The starting design is a 90-residue helical minibinder against PTS sugar transporter subunit IIA from Halieaceae.

Target sequence: MSLTSEAKLADLLVFSQLSVHSKKRVFESAAEAFCDVSGLSREAVYRGLLDREKLGSTALGDGVAIPHCRIDECNAPLGCLITLSNPIDFSSSDGQGVDIVLVLLVPSQAAKEHLDLLAGAATLLSNEQTRLAIREAVEPVDLTEIVVKSGLL

Starting design: HATPAERRRYERRAKKVIRRHIRITVRFLRRLLGEERVKELSEEEIDELADEVLDEIMAMMDAAGIEPTDNAVPLFQILLIDILVVLLIQ

The predicted pose of the binder on its target:
């Protein structure tokens, strides 16, 4: 029984080669994007991501992190896939800087459904060929197509 | 391709790690959210919770085709924290 096949993102924002120098700036950029596109409170998103990260790093290794949080205003799972022009320290256990960030926002009422989404995201990004494709993507639409083909969107 | 014996040994070691993290996470969440939001657990409750969390994480890893190795430790820790938040904050 697959725990990852039923959870999907309702929408995905993408940013290619974002130039920021800290984890907090990545979270600020994501929160601003979610606010601009979905009307979510920028501060609620930023605080949620920061608070979750304080409990323990969301870095998966191999340059990947999956920051996430539960948001009261959120009615459906949302994603923001970001590639970074410079790797950033996410306290990864492998010591590698992160250049691929998939931010996930889930409704606060989603009990265990966000765990399926996280497992699906982790499965997608644990694939070396997927990471290569993401790093080599020239256009934002190429990033979106990778996620669509995976079934996560 | 772990044998049943190798898998049981891995699970016993993982359970010890889970029990330690339950204690750390309960203490941290109580400080962050207040003692009224997160109750203390008895050693029996911790042991039972550790079994539940272990079963859930192993099922997720099996479904994803991820072997229980050092490379899976980061995902294990992410899932552990998220599961604990779901189960401990009520």
């Amino acid at each position: 029984m697959s725990l990852t096949s039923e959870a999907k993102l309702a929408d995905l924002l993408v940013f290619s080669q974002l130039s920021v120098h800290s984890k907090k700036r990545v979270f600020e950029s994501a929160a601003e994007a979610f606010c601009d596109v979905s009307g979510l409170s920028r501060e609620a998103v930023y605080r949620g991501l920061l608070d979750r990260e304080k409990l323990g790093s969301t870095a998966l290794g191999d340059g990947v992190a999956i920051p996430h949080c539960r948001i009261d205003e959120c009615n459906a799972p949302l994603g923001c896939l970001i590639t970074l022009s410079n790797p950033i320290d996410f306290s990864s256990s492998d010591g590698q800087g992160v250049d691929i960030v998939l931010v996930l926002l889930v409704p606060s009422q989603a009990a265990k459904e966000h765990l399926d989404l996280l497992a699906g995201a982790a499965t997608l990004l644990s694939n070396e060929q997927t990471r290569l494709a993401i790093r080599e993507a020239v256009e934002p639409v190429d990033l979106t197509e990778i996620v669509v083909k995976s079934g996560l969107l | 391709h772990a044998t049943p014996a190798e898998r049981r040994r891995y699970e016993r070691r993982a359970k010890k790690v889970i029990r330690r993290h339950i204690r750390i996470t309960v203490r941290f969440l109580r400080r962050l959210l207040g003692e009224e939001r997160v109750k203390e657990l008895s050693e029996e409750e911790i042991d039972e919770l550790a079994d539940e969390v272990l079963d859930e994480i192993m099922a997720m890893m099996d479904a994803a085709g991820i072997e229980p190795t050092d490379n899976a430790v980061p995902l294990f820790q992410i899932l552990l924290i998220d599961i604990l938040v779901v189960l401990l904050i009520q």

The binder's third helix makes most of the contact. Its P74, L75, I78, I81 and I83 lie against a largely nonpolar target surface that includes L55, L60, I66, L115 and A122, while its D82 pairs with target R52 and H68. From the first helix, F28 and L29 reach target L55; from the second, M60 reaches target L115.

All structures here are models, so every effect on binding is a prediction rather than a measurement. Each mutant is built on, and compared with, the best design so far, called the baseline.

## Mutant 1: A63L and D82K

Problem: Binder A63 has no steady target contact; D82 forms a salt bridge with target R52 and hydrogen-bonds to H68. Does the A63L, D82K mutant retain less predicted affinity than the baseline?

Solution: Yes, far less, and the baseline stays. No reliable pose emerges. Lysine would bring positive charge beside target R52, a plausible cause, though A63L may contribute.

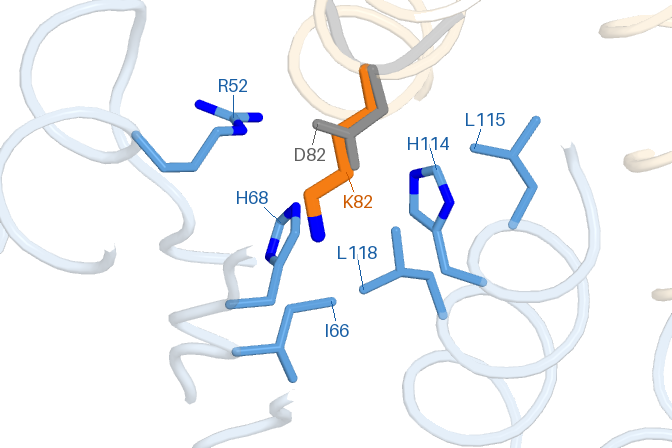
D82K overlaid on the earlier design's pose near target R52, H68 and H114, with the old side chain gray, the new one orange and target residues blue. Dashes in these pictures mark polar contacts in a single prediction; the description keeps to bonds found in a majority of the models.

## Mutant 2: Y10F and F28Y

Problem: Binder Y10 makes no lasting contact, and F28 rests on target L55. Do Y10F and F28Y impair predicted binding?

Solution: No, they improve it, and both enter the baseline. F10 stays off the target and Y28 keeps its ring on L55. Elsewhere, binder E56 gains a salt bridge with target K112, and binder L79 meets target L115. A small shift in seating may explain the gain, but neither change can be credited alone.

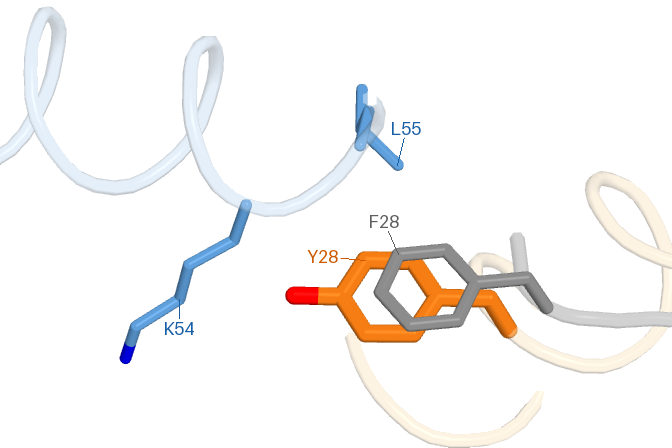
F28Y beside target K54 and L55.

## Mutant 3: P74S and L87F

Problem: Binder P74 sits against target L60, while L87 has no regular partner. Tell me if P74S with L87F compromises modeled binding.

Solution: Yes, severely, so both are dropped. S74 still touches target L60 and hydrogen-bonds to its backbone and to S93; F87 finds no partner. The binder's E56 bridge to target K112 disappears. Proline's rigid, nonpolar ring may matter more than the new hydrogen bonds.

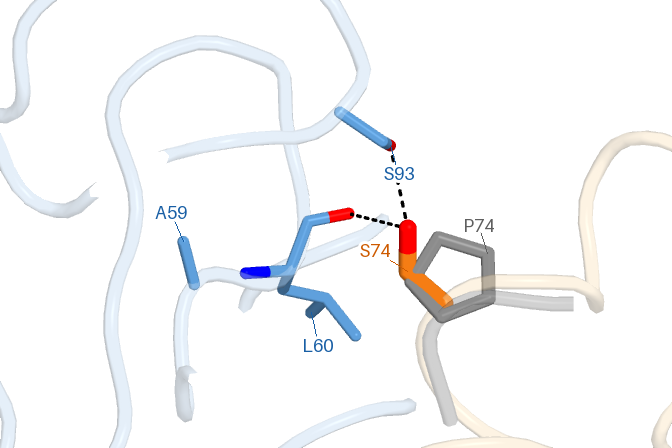
P74S with target A59, L60 and S93.

## Mutant 4: E56R and P74S

Problem: Binder E56 pairs with target K112, and P74 contacts target L60. Do E56R and P74S make the predicted association less stable?

Solution: Yes, much less stable; the baseline stands. R56 loses the salt bridge, S74 again bonds to target S93, and binder L79 and D82 leave target L115. Two large losses sharing P74S cast suspicion on the serine, though neither isolates it.

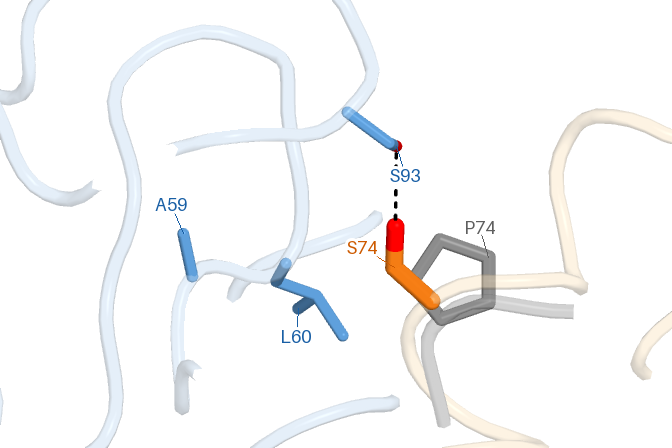
P74S near target A59, L60 and S93.

## Mutant 5: T25L

Problem: Binder T25, in the first helix, has no steady contact with the target. Predict the consequence of T25L for target engagement.

Solution: Probably stronger engagement, and T25L is carried forward. L25 only grazes target L55, while binder D82 gains a hydrogen bond to target H114. So light a touch hardly explains the gain; leucine, which favors helices more than threonine does, may steady the binder.

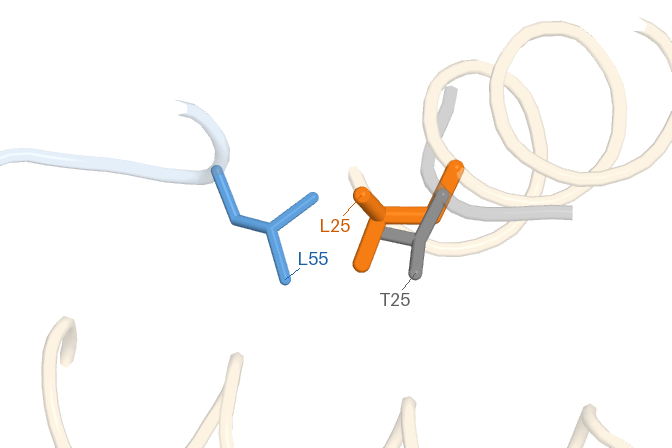
T25L beside target L55.

## Mutant 6: I66W

Problem: Binder I66, in a loop, brushes target A119 and T123. Does the I66W mutant retain less predicted affinity than the baseline?

Solution: No, it retains about the same and is not adopted. W66 spreads over target A122, T123 and S126, hydrogen-bonding to T123. However, binder L79 loses target L118 and D82 loses target H114, so gains at the edge may be canceled at the center.

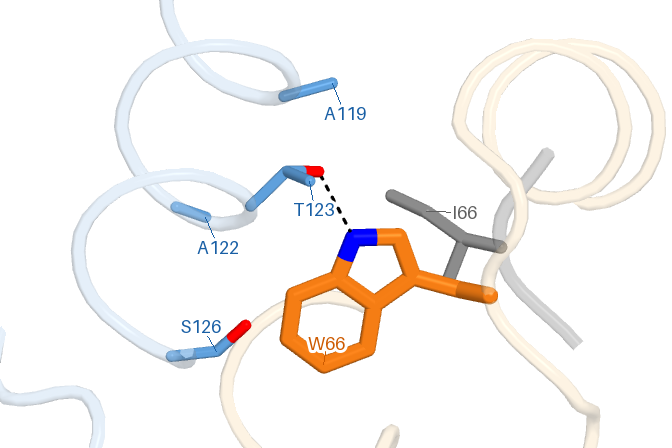
I66W with target A119, A122, T123 and S126.

## Mutant 7: M60K and D82G

Problem: Binder M60 lies on target L115, and D82 engages target R52, H68 and H114. Do M60K and D82G impair computed binding?

Solution: Yes, heavily, and neither is kept. K60 stays on target L115, reaches A119 and forms a salt bridge with D116. G82 merely skims target H114 and L118, and binder R37 comes near the like-charged target R70. The new bridge apparently cannot replace the aspartate's network, and glycine may also loosen the helix.

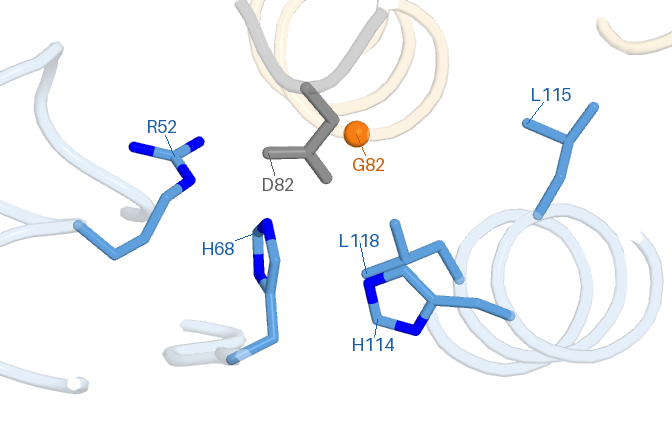
D82G amid target R52, H68, H114, L115 and L118.

## Mutant 8: D82Q and I83V

Problem: Binder D82 bonds to target R52, H68 and H114, and I83 leans on target L115. Tell me if D82Q with I83V compromises predicted binding.

Solution: Yes, greatly; the baseline is unchanged. V83 still meets target L115. Q82 bonds to target H114 and touches L115 and L118, but gives up R52 and H68, and the backbone of binder I78 also lets go of R52. Every replacement of D82 removes its negative charge, the likeliest common cause, although each comes with a second change.

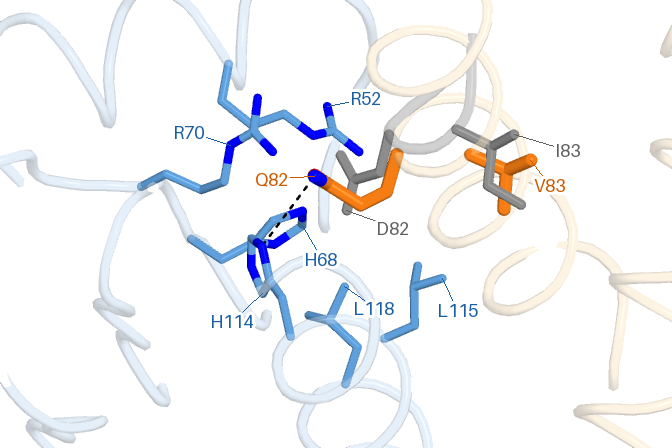
D82Q and I83V near target R52, H68, H114 and L115.

## Mutant 9: M60V and A63G

Problem: Binder M60 contacts target L115, whereas A63 has no steady partner. Do M60V and A63G make the modeled association less stable?

Solution: No, it becomes more stable, and both join the baseline. V60 keeps target L115, and G63 stays out of contact. Binder E56 now rests on L115 too, and binder L75 reaches target A119. Smaller residues may let the second helix settle closer, though their separate effects are unknown.

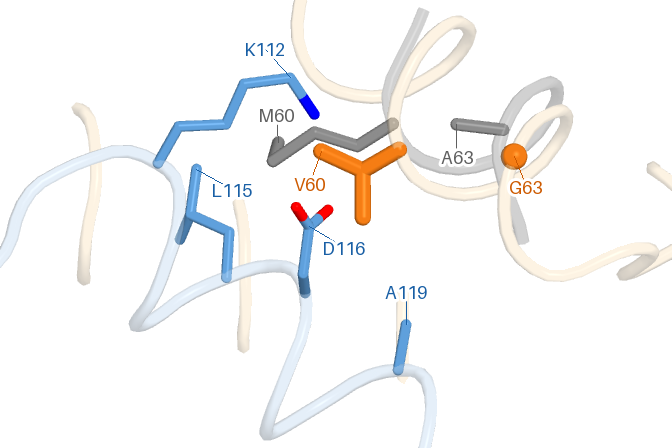
M60V and A63G with target K112, L115, D116 and A119.

## Mutant 10: L75I

Problem: Binder L75 covers target A119 and A122. Predict the consequence of L75I for target engagement.

Solution: Probably little change, so leucine stays. I75 keeps target A122 and trades A119 for L60, while binder A64 picks up target A119 and a backbone hydrogen bond with T123. This patch seems to accept either shape of nonpolar side chain.

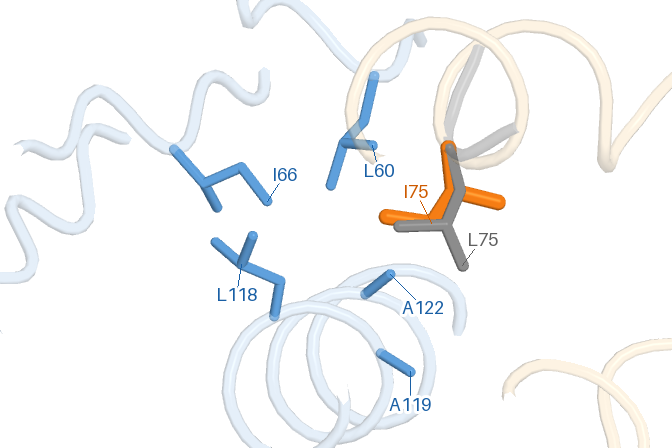
L75I among target L60, A119 and A122.

## Mutant 11: L75R

Problem: Binder L75 again starts against target A119 and A122. Does the L75R mutant retain less predicted affinity than the baseline?

Solution: Yes, far less, and it is discarded. R75 reaches target A122 and S126 and hydrogen-bonds to T123. Neighboring contacts rearrange, with binder E56 and L79 both losing target L115. Since isoleucine is tolerated, arginine's length and charge probably suit this nonpolar patch poorly.

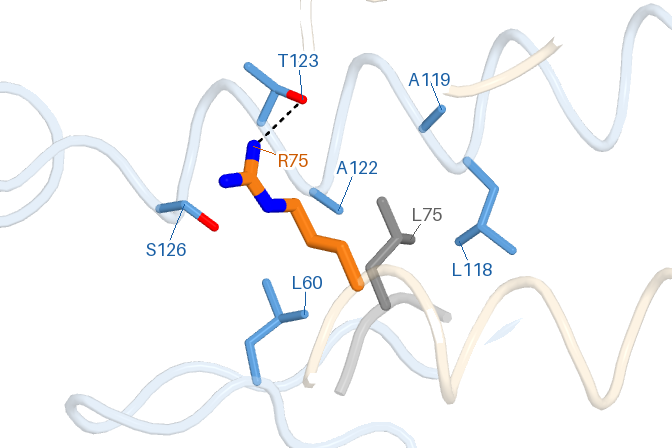
L75R with target A119, A122, T123 and S126.

## Mutant 12: E56V and V86W

Problem: Binder E56 rests on target L115, and V86 just grazes target R70. Do E56V and V86W impair predicted binding?

Solution: No, it is left about the same, and the baseline stays. V56 has only slight contact with target L115, while W86 lies against target A111. Both positions may be forgiving, or a small loss may offset a small gain.

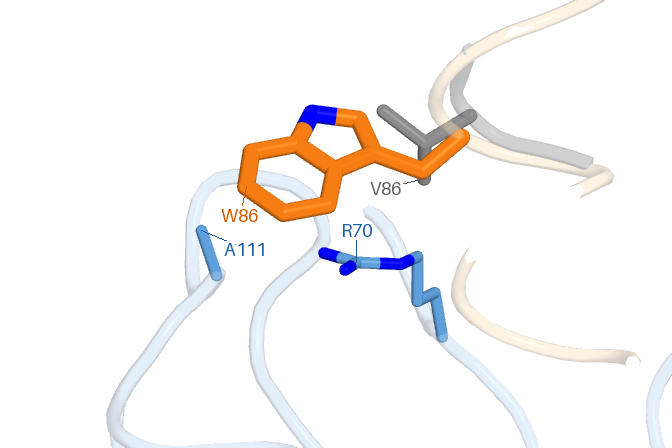
V86W near target R70 and A111.

## Mutant 13: V60F and L79E

Problem: Binder V60 touches target L115, and L79 nestles against target L115 and L118. Tell me if V60F with L79E compromises computed binding.

Solution: Yes, drastically, and both are set aside. The model gives no dependable pose, leaving no new contacts to read. Burying glutamate against leucines is likely costly, and phenylalanine may crowd the space that valine fits.

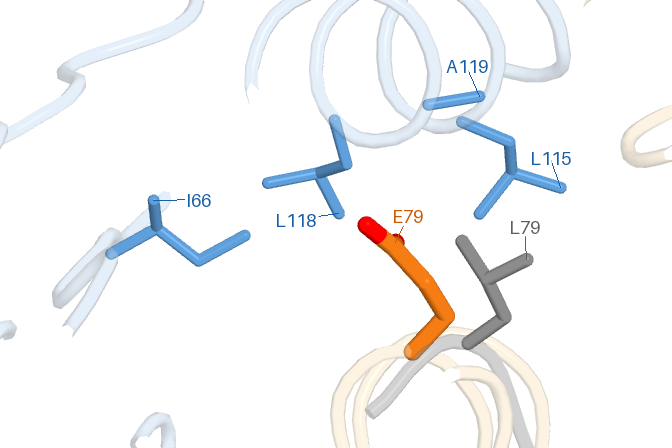
L79E overlaid on the earlier design's pose, with target I66, L115, L118 and A119.

## Mutant 14: Y28F and I81F

Problem: Binder Y28 and I81 both lie on target L55, and I81 also meets target R52. Do Y28F and I81F make the predicted association less stable?

Solution: Yes, it becomes less stable, so neither is retained. F28 hardly reaches target L55, and F81 moves from R52 and L55 to target G56. Poorer coverage of L55 is a reasonable explanation, and either change could be responsible.

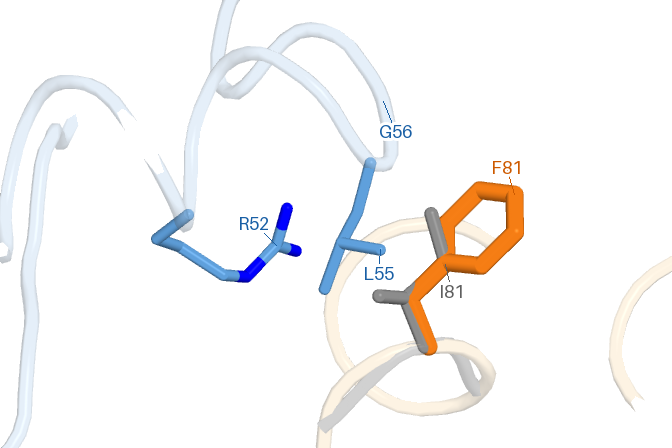
I81F with target R52, L55 and G56.

## Mutant 15: P4R and L79N

Problem: Binder P4 has no steady target contact, and L79 sits against target L115 and L118. Predict the consequence of P4R and L79N for target engagement.

Solution: Probably far weaker engagement; the baseline holds. R4 makes no lasting contact, and N79 keeps target L115 but loses L118. As with glutamate, a polar side chain between leucines is the likelier culprit, though neither substitution is tested alone.

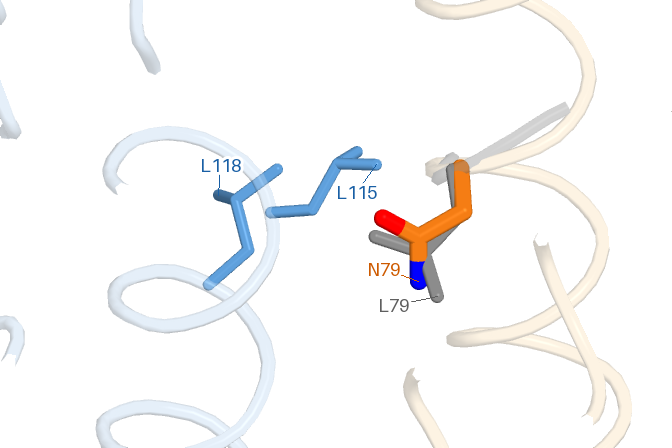
L79N beside target L115 and L118.

## Mutant 16: L84I and V86D

Problem: Binder L84 has no regular partner, and V86 lightly touches target R70. Does the L84I, V86D mutant retain less predicted affinity than the baseline?

Solution: No, about the same, and it is not carried forward. I84 stays off the target, while D86 forms a salt bridge with target R70. An exposed ion pair competes with water, which may explain why it brings no clear benefit.

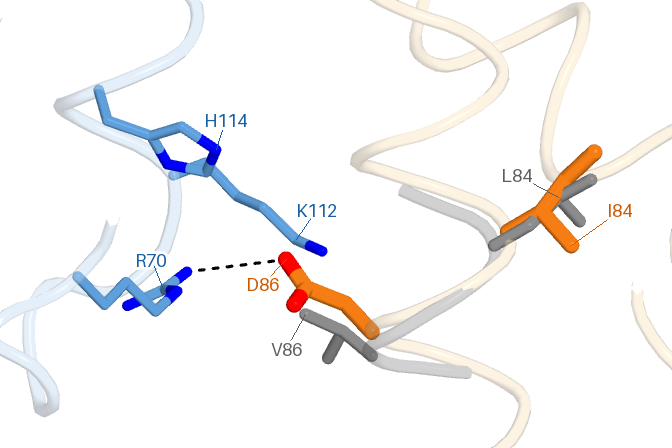
V86D and L84I with target R70, K112 and H114.

## What this target favors

The best design is mutant 9, carrying Y10F, T25L, F28Y, M60V and A63G. Its interface is modeled with confidence, and it is predicted to bind far better than the start.

Final design: HATPAERRRFERRAKKVIRRHIRILVRYLRRLLGEERVKELSEEEIDELADEVLDEIMAVMDGAGIEPTDNAVPLFQILLIDILVVLLIQ

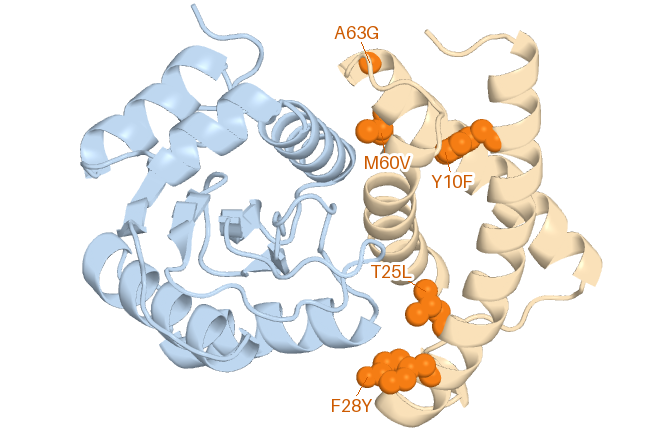
The final complex, with the target pale blue, the binder pale orange and side chains that differ from the start as orange spheres.

The predictions favor keeping the third helix as the core of the interface. It carries aspartate at 82, facing target R52, H68 and H114, within a nonpolar surround: proline at 74 on target L60, leucine or isoleucine at 75 near target A122, I78 on target T58, L60 and I66, and leucine at 79 on target L115 and L118. Binder I81 and Y28 cover target L55, while I83 and V60 cover target L115.

The predicted gains come from modest changes in the first two helices, including leucine at 25 and the smaller pair at 60 and 63. Extra bulk at binder 66 or 86, or a salt bridge from 86, brings no clear advantage. The models argue against arginine at 75 and, with less certainty because those changes come in pairs, against losing the charge at 82, polar residues at 74 or 79, and a bulky ring at 81.